Nanobody variants against a Marinomonas gpW family protein

Target, a gpW family protein from Marinomonas (possibly one domain of it): MTPQQKLEEAETALHELSLGKRVAKISRGGKNLEFTAANMSDLRRYINELKQQISGTQRRPMRVSQ

Starting nanobody, numbered sequentially along the chain like the target: QVQLAESGGGLVQPGGSLRLSCSASGGTSRIIVMGWYRQAPGKQRELVASIQTSGSGNTNYADSVKGRFTISRDNVEKRVYLEMNNLKPEDTAVYYCNADDGRGDYWGQGTQVTVSS

The predicted pose of the binder on its target:
């Protein structure tokens, strides 16, 4: 499962919580993760780490400075 | 950054039991899920069991191991256990610990489990 796929699923879960759902779930790849208001900070941290991983592994089509 | 070390594998007779242990080190507070995968010769690596390490500790199991295997974690230490009961020859594989913290997937070196009469 790619980091981008993980990010999309995690952002969907965070959005569901922001809309007032009591529980948001991630179940990609056979793993079951549940988030509520009580562990939302863990979900936010996970999302931030995924974003950092993605920006660190992607190359731009052109180089900006070299 | 996260390093994983498995232990507890070995040779066991059909119907026997083993307990695998996985210790995580190196910046482990961000890990949200840990689990066990296995790979038999000539087959793809497959999920065996997972446990959420944040929140409620939700678990998931492959259908082939439900009722026989139990995943658990040590709340104080960053350790995950796989208790394997009623082992069958088809459970023979290298078992890998896995962790996900969003920065990447981390894998152990694997521990061999062999079930033969």
């Amino acid at each position: 499962m790619t980091p981008q796929q993980k990010l999309e699923e995690a952002e969907t879960a965070l959005h569901e919580l922001s809309l007032g759902k009591r529980v948001a779930k991630i179940s990609r790849g056979g793993k079951n993760l549940e988030f509520t208001a009580a562990n939302m900070s863990d979900l936010r941290r996970y999302i931030n780490e995924l974003k950092q991983q993605i920006s660190g592994t992607q190359r731009r089509p052109m180089r900006v400075s070299q | 950054q996260v390093q994983l070390a498995e232990s507890g594998g070995g040779l066991v007779q059909p119907g026997g039991s083993l307990r695998l242990s996985c210790s995580a080190s190196g910046g482990t507070s961000r890990i949200i899920v840990m689990g066990w995968y296995r790979q038999a010769p000539g087959k793809q690596r497959e999920l065996v069991a997972s446990i959420q390490t944040s929140g409620s500790g939700n678990t998931n199991y492959a259908d082939s191991v439900k009722g026989r295997f139990t995943i658990s974690r040590d709340n104080v230490e960053k350790r995950v256990y796989l208790e394997m009961n009623n082992l069958k020859p088809e459970d023979t594989a290298v078992y890998y610990c896995n962790a996900d913290d969003g920065r990447g997937d981390y894998w152990g070196q694997g521990t061999q489990v062999t079930v033969s009469s």

The site spanned two kinds of target surface. Its strands, around Lys31, Leu33 and Glu34, met the nanobody's CDR2 and nearby CDR1 and framework residues. Its helices presented Lys6, Asp42, Tyr46 and Glu49 to the CDR loops. All structures and outcomes here came from a model's predictions, not from laboratory measurement. Each variant was made from and compared with the reference, the best design up to that point.

Variant 1. The nanobody received lysine in place of Asp100, asparagine in place of Asp101 and glutamine in place of Arg103, all in CDR3. Asp100 had engaged target Lys6 and Tyr46, Asp101 had grazed the target, and Arg103 had paired with target Glu49. The variant ranked far lower and could not be placed with confidence. Giving up both salt bridges was a plausible cause, though no substitution was isolated.

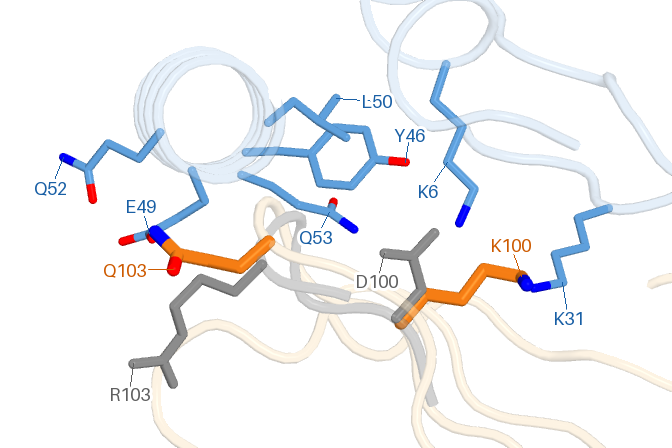
Lys100 and Gln103 laid onto the earlier pose near target Lys6, Tyr46 and Glu49, with old side chains gray, new ones orange and target residues blue. Throughout, dashed lines are the polar contacts of just the one model drawn; the text goes by what most predictions agree on, which may be fewer bonds.

Variant 2. CDR2 took tyrosine in place of Ser50, isoleucine in place of Ser54 and lysine in place of Gly55. The serines had touched target Lys31 and Asp42, respectively, while Gly55 had made little contact. This was a better predicted binder and became the reference. Tyr50 lay against target Lys31 and Leu33 and hydrogen-bonded to the Asn32 backbone. Ile54 covered target Phe35, Asn39 and Asp42, and the Lys55 backbone bonded to the latter two. Together, the larger side chains probably filled space the small ones had left open.

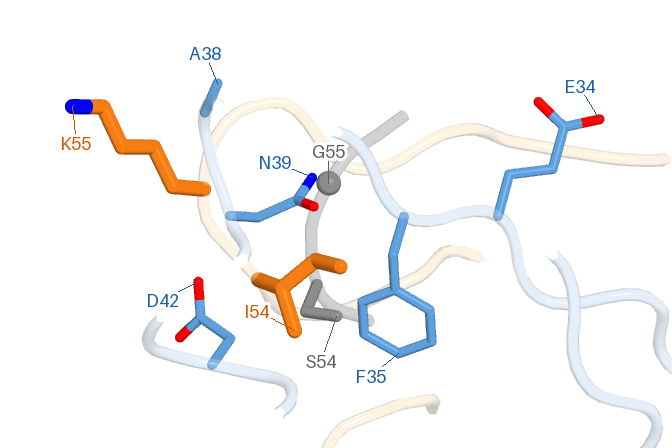
Isoleucine at 54 and lysine at 55, with target Phe35, Asn39 and Asp42.

Variant 3. Aspartate went in place of both Val33 (CDR1) and Ile54, and asparagine in place of Arg103. Val33 had rested on target Lys31 and Leu33, Ile54 on the Phe35 patch, and Arg103 had paired with target Glu49. The combination was predicted to be strongly deleterious. Asp33 gained a salt bridge to target Lys31, but Asp54 sat close to target Asp42, and Asn103 contacted only target Gln53. Repulsion and the lost Glu49 pairing may have outweighed the new bridge.

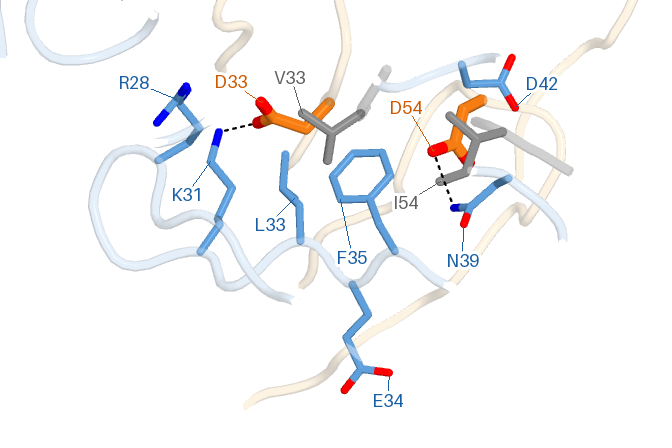
Aspartates at 33 and 54, with target Lys31, Leu33, Phe35 and Asp42.

Variant 4. The substitutions were phenylalanine in place of Tyr50, which had bonded to the backbone of target Asn32, and methionine in place of Ile54, which had lain against target Phe35. The variant scored far below the reference. Phe50 still packed on the strand but had no hydroxyl for the bond, while Met54 left Phe35 for target Arg45 and Tyr46. Nonpolar character alone was apparently not enough at one or both positions.

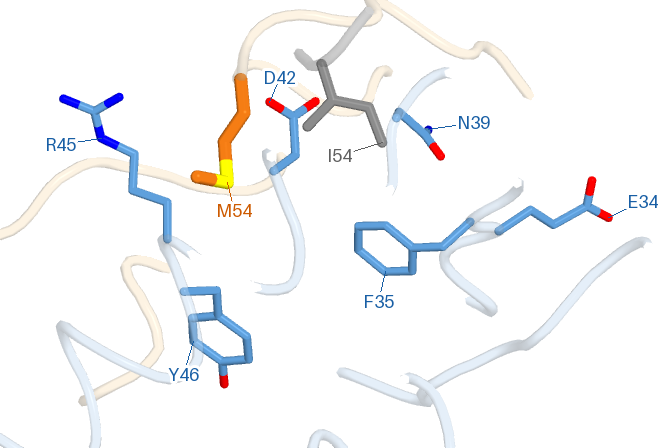
Methionine at 54, with target Phe35, Asp42, Arg45 and Tyr46.

Variant 5. Leucine was put in place of Ile32 in CDR1, and serine in place of Tyr50. Ile32 had touched target Leu33 and Tyr46, and Tyr50 target Lys31 through Leu33. The result was a much poorer predicted binder with no reliable pose. Both old residues had bordered target Leu33, so reshaping one and shrinking the other may have loosened the fit there.

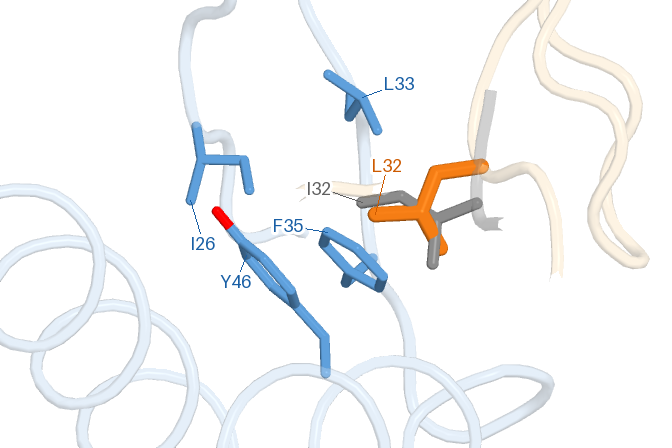
Leucine at 32, with target Leu33, Phe35 and Tyr46.

Variant 6. This variant carried alanine in place of Tyr50, methionine in place of Ser56 and lysine in place of Arg103. Tyr50 had gripped the target strand, Ser56 had brushed target Ala38 and Asn39, and Arg103 had bridged to target Glu49. It ranked far lower. Ala50 reached only target Lys31, Met56 added little, and Lys103 kept the charge without the bridge. The losses at 50 and 103 were the likelier causes.

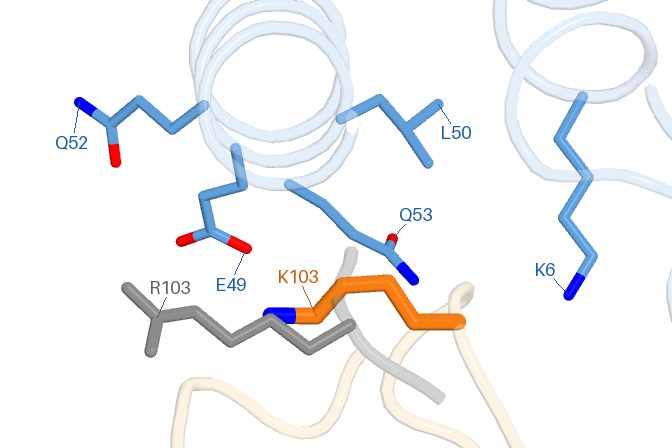
Lysine at 103, with target Glu49 and Gln53.

Variant 7. Isoleucine was placed at Thr28 in CDR1, with serine in place of both Tyr50 and Ile54. Thr28 had made no consistent contact, while the other two had covered the target's Lys31 and Phe35 surfaces. The variant scored far below the reference, and its placement was uncertain. Lost CDR2 packing probably contributed, although the starting design had held a pose with both serines.

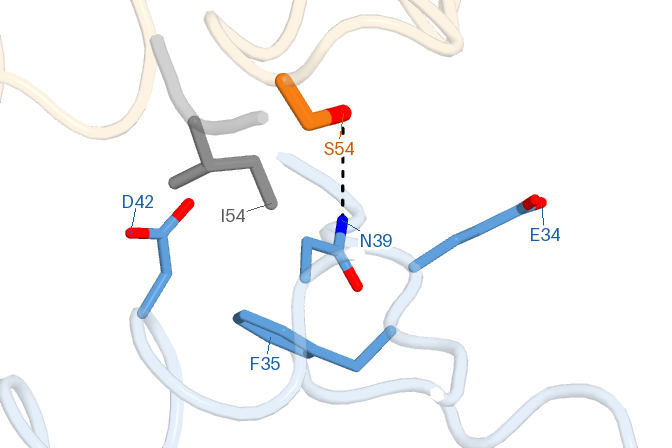
Serine at 54, with target Phe35, Asn39 and Asp42.

Variant 8. CDR3 received phenylalanine in place of Asn98, which had hydrogen-bonded to target Lys31, and proline in place of Arg103, the partner of target Glu49 and Gln53. The pair was predicted to be highly deleterious. Phe98 and Pro103 merely rested against target Lys31 and Gln53, respectively. Neither could supply the old polar bonds, and proline may also have constrained the loop.

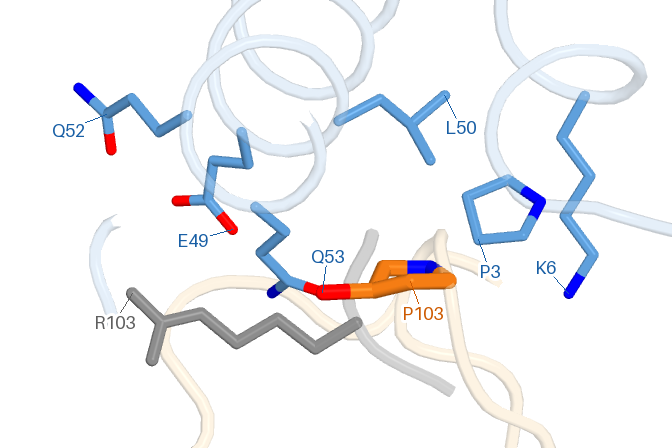
Proline at 103, with target Glu49, Leu50 and Gln53.

Variant 9. The only substitution was tyrosine in place of Asp100, which had hydrogen-bonded to target Tyr46. It made a far poorer predicted binder, with no dependable pose. One hydrogen bond seemed too little to explain this. More likely the ring was too bulky, or the negative charge had mattered near target Lys6, Arg28 and Lys31.

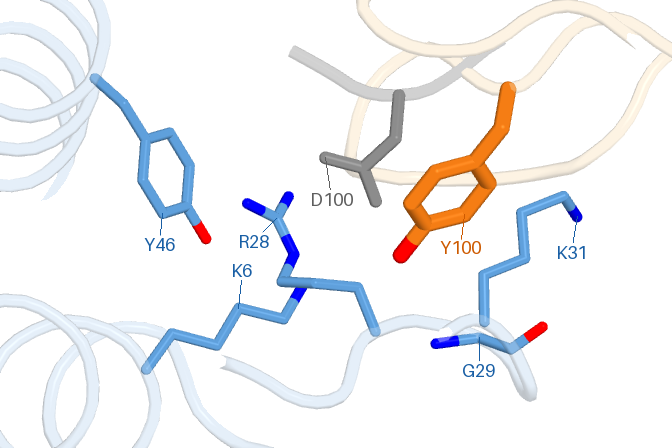
Tyrosine at 100, with target Lys6, Arg28, Lys31 and Tyr46.

Variant 10. Arginine went in place of Asn58 in CDR2, and asparagine in place of Gly104 in CDR3. Asn58 had hydrogen-bonded to target Glu34, and Gly104 had lacked a regular partner. The variant ranked higher and became the reference. Arg58 lay along target Glu34 and formed a salt bridge with it, the most direct explanation. Asn104 made no lasting contact, but neighboring CDR3 backbone bonds changed, so it may have contributed indirectly.

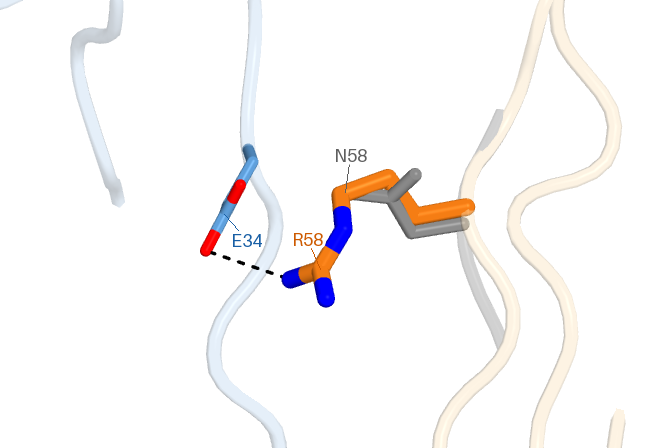
Arginine at 58, with target Glu34.

Variant 11. The nanobody took arginine in place of Lys55, whose backbone had bonded to target Asn39 and Asp42, and leucine in place of Ser56, which had only skimmed the target. It scored below the reference. Arg55 kept the Asn39 bond, lost the Asp42 bond and gained one to the backbone of target Ala38, while Leu56 stayed peripheral. This small exchange did not clearly account for the decline.

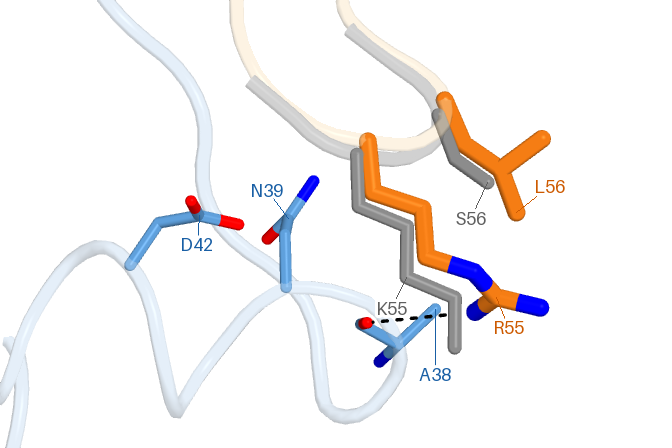
Arginine at 55 and leucine at 56, with target Ala38, Asn39 and Asp42.

Variant 12. Histidine stood in place of Gln52 in CDR2, and asparagine in place of Lys55. Gln52 had lain on target Leu33 and Glu34 and bonded to the Glu34 backbone, while Lys55 had held target Asn39 and Asp42. The variant ranked much lower, and the model settled on no pose. A rigid ring may have been unable to reach the strand as glutamine had, though the substitution at 55 could also have been responsible.

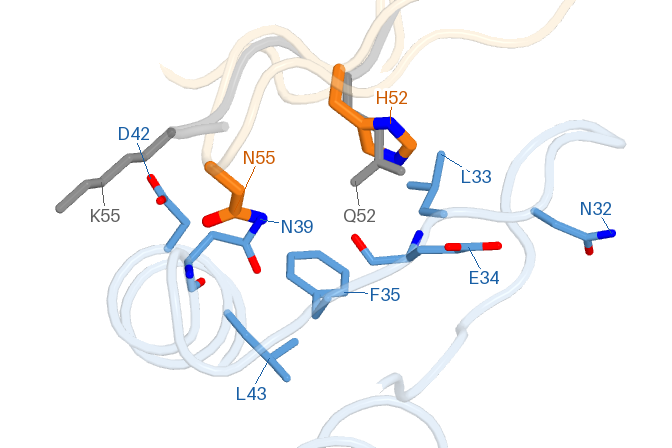
His52 and Asn55 laid onto the earlier pose near target Leu33, Glu34, Asn39 and Asp42.

Variant 13. Aspartate was introduced in place of Ile54, and glycine in place of Lys55. Between them, the old residues had contacted target Phe35, Asn39 and Asp42. The change was predicted to be strongly deleterious. Asp54 left Phe35 and again sat beside target Asp42, and Gly55 lost both backbone bonds. As in variant 3, an acid probably suited this partly nonpolar, partly acidic spot badly.

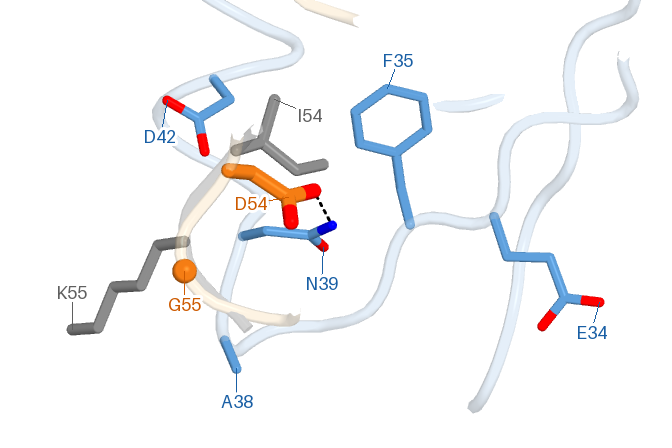
Aspartate at 54 and glycine at 55, with target Phe35, Asn39 and Asp42.

Variant 14. CDR2 took aspartate in place of Lys55, which had bonded to target Asn39 and Asp42, and glycine in place of Arg58, the partner of target Glu34. This was a much poorer predicted binder that lacked a trustworthy pose. Removing two positive charges and adding a negative one likely mismatched the loop with the target's two acids.

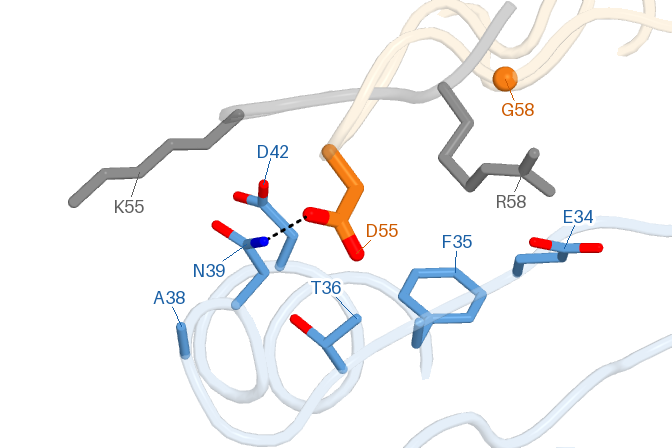
Aspartate at 55 and glycine at 58, with target Glu34, Asn39 and Asp42.

Variant 15. The single substitution was histidine in place of Gly102 in CDR3, whose backbone had bonded to target Arg28 and Tyr46. The variant scored far above the reference and replaced it. His102 nestled against target Tyr46, Glu49, Leu50 and Gln53, and its backbone bonded to target Lys6. CDR1 also gained contacts with target Arg45, Tyr46 and Glu49. A flat, polar ring apparently suited this mixed helical surface, which glycine had no side chain to cover.

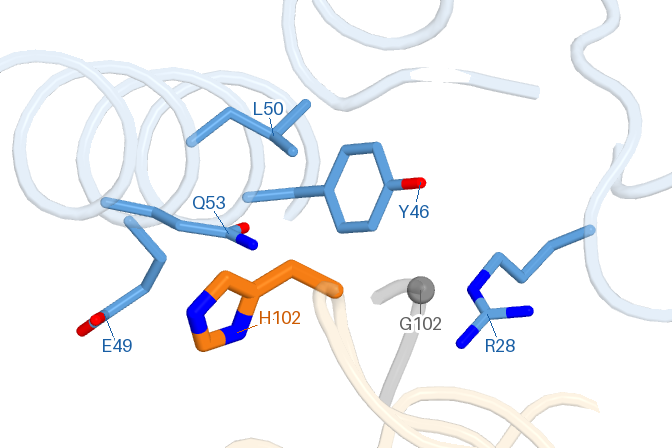
Histidine at 102, with target Tyr46, Glu49, Leu50 and Gln53.

Variant 16. Histidine went in place of Arg30 in CDR1, and tyrosine in place of Ser56. Arg30 had formed a salt bridge with target Glu49, and Ser56 had hardly met the target. The pair was predicted to be about neutral, and the reference was kept. His30 hydrogen-bonded to target Glu49, Tyr56 leaned on target Ala38, and Lys55 lost its bond to target Asp42. Either the differences were minor or they offset each other.

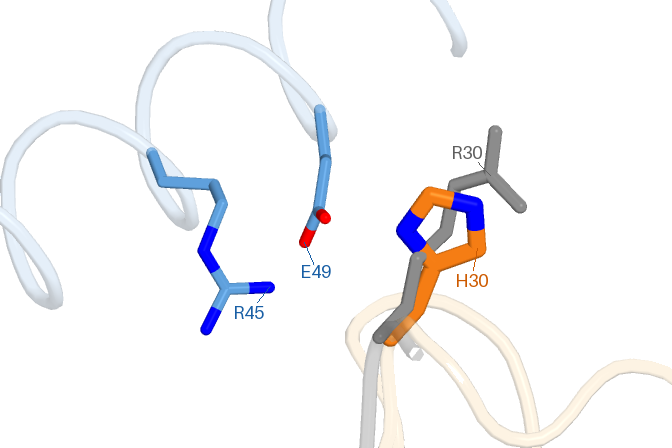
Histidine at 30, with target Arg45 and Glu49.

Variant 17. Isoleucine alone was put in place of His102, which had covered the target helix from Tyr46 to Gln53. The variant ranked far lower and gave no confident placement. Bulk alone was evidently insufficient. A branched, nonpolar side chain may have fitted poorly beside target Glu49 and Gln53, or distorted a loop that had accepted both glycine and histidine.

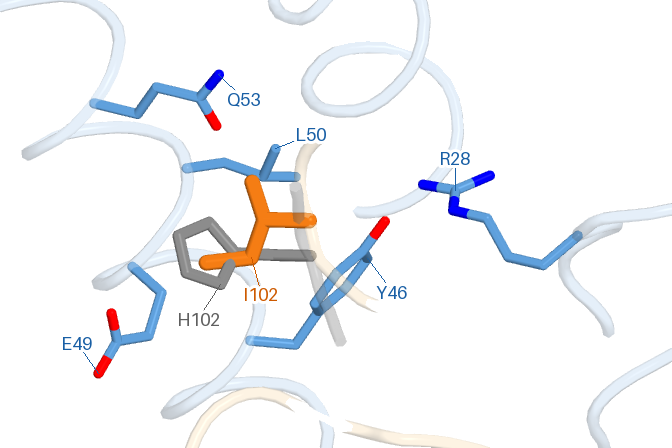
Isoleucine at 102, with target Tyr46, Glu49, Leu50 and Gln53.

Variant 18. CDR3 received tryptophan in place of Asn98 and glutamate in place of Asp100. Asn98 had hydrogen-bonded to target Lys31, and Asp100 had by now paired with that lysine and touched target Arg28. The variant scored well below the reference, with no reliable pose. The charge was preserved, so crowding around target Lys31 by either larger side chain was a reasonable guess.

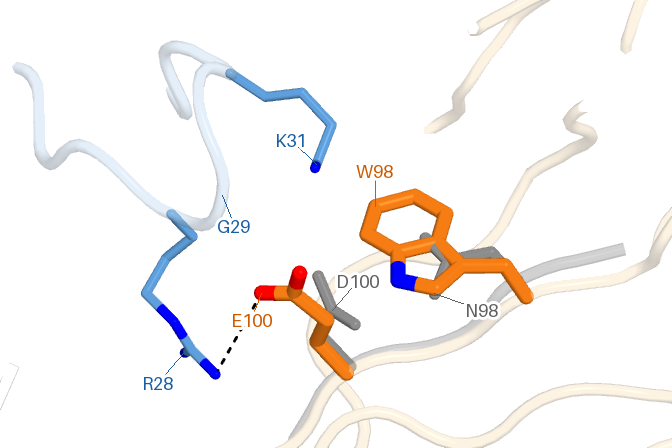
Tryptophan at 98 and glutamate at 100, with target Arg28, Gly29 and Lys31.

Variant 19. The substitutions were glutamate in place of Ser29 in CDR1, glycine in place of Asn98 and isoleucine in place of His102. The old residues had contacted target Arg45, Lys31 and the Tyr46 helix, respectively. This was a far poorer predicted binder, and its pose was unresolved. Ile102 alone had produced a similar result, so little could be inferred about the other two.

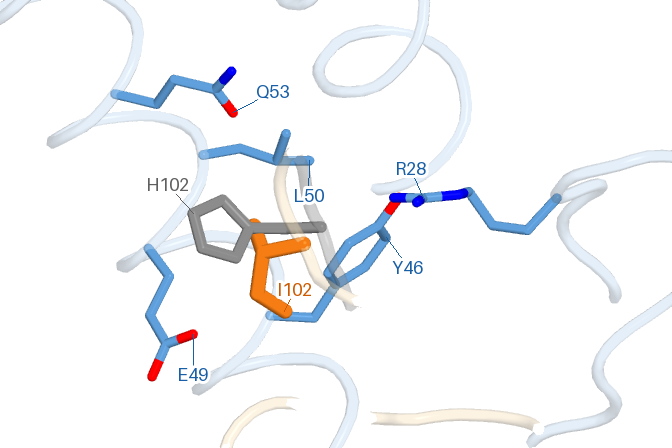
Isoleucine at 102, with target Arg28, Tyr46, Glu49 and Leu50.

The best design was variant 15, which ranked far above the starting nanobody and had a confidently predicted interface. It carried forward Tyr50, Ile54 and Lys55 from variant 2 and Arg58 and Asn104 from variant 10, and added His102.

Final sequence: QVQLAESGGGLVQPGGSLRLSCSASGGTSRIIVMGWYRQAPGKQRELVAYIQTIKSGRTNYADSVKGRFTISRDNVEKRVYLEMNNLKPEDTAVYYCNADDHRNDYWGQGTQVTVSS

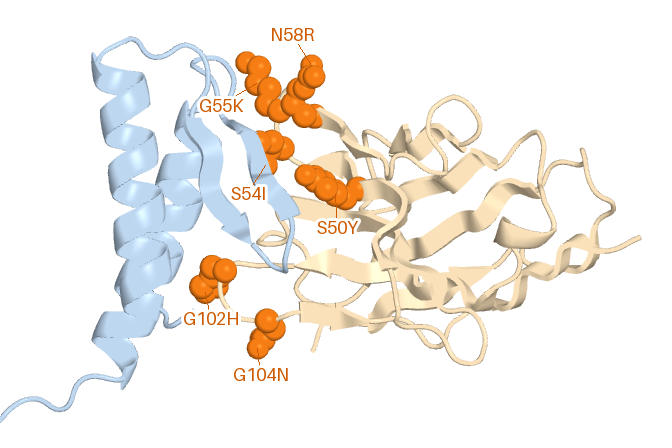
The final complex, with the target pale blue, the nanobody pale orange and side chains that differ from the start as orange spheres.

Along the target's strands, the predictions favored tyrosine at nanobody position 50 and glutamine at 52, which combined packing with hydrogen bonds to the target backbone. They favored isoleucine at 54 against target Phe35, lysine at 55 near target Asp42 and arginine at 58 opposite target Glu34. Target Lys31 was best met by the nanobody's short, polar Asn98 and Asp100. On the helix, the clearest preference was histidine at nanobody position 102, supported by Ile32 on target Tyr46 and a polar partner for target Glu49 at position 30.

The predictions disfavored tyrosine at nanobody position 100 and isoleucine at 102, each tested alone. With less certainty, because the substitutions came in groups, they argued against acids at 54 or 55, loss of the tyrosine at 50, large rings at 98 and replacement of Arg103.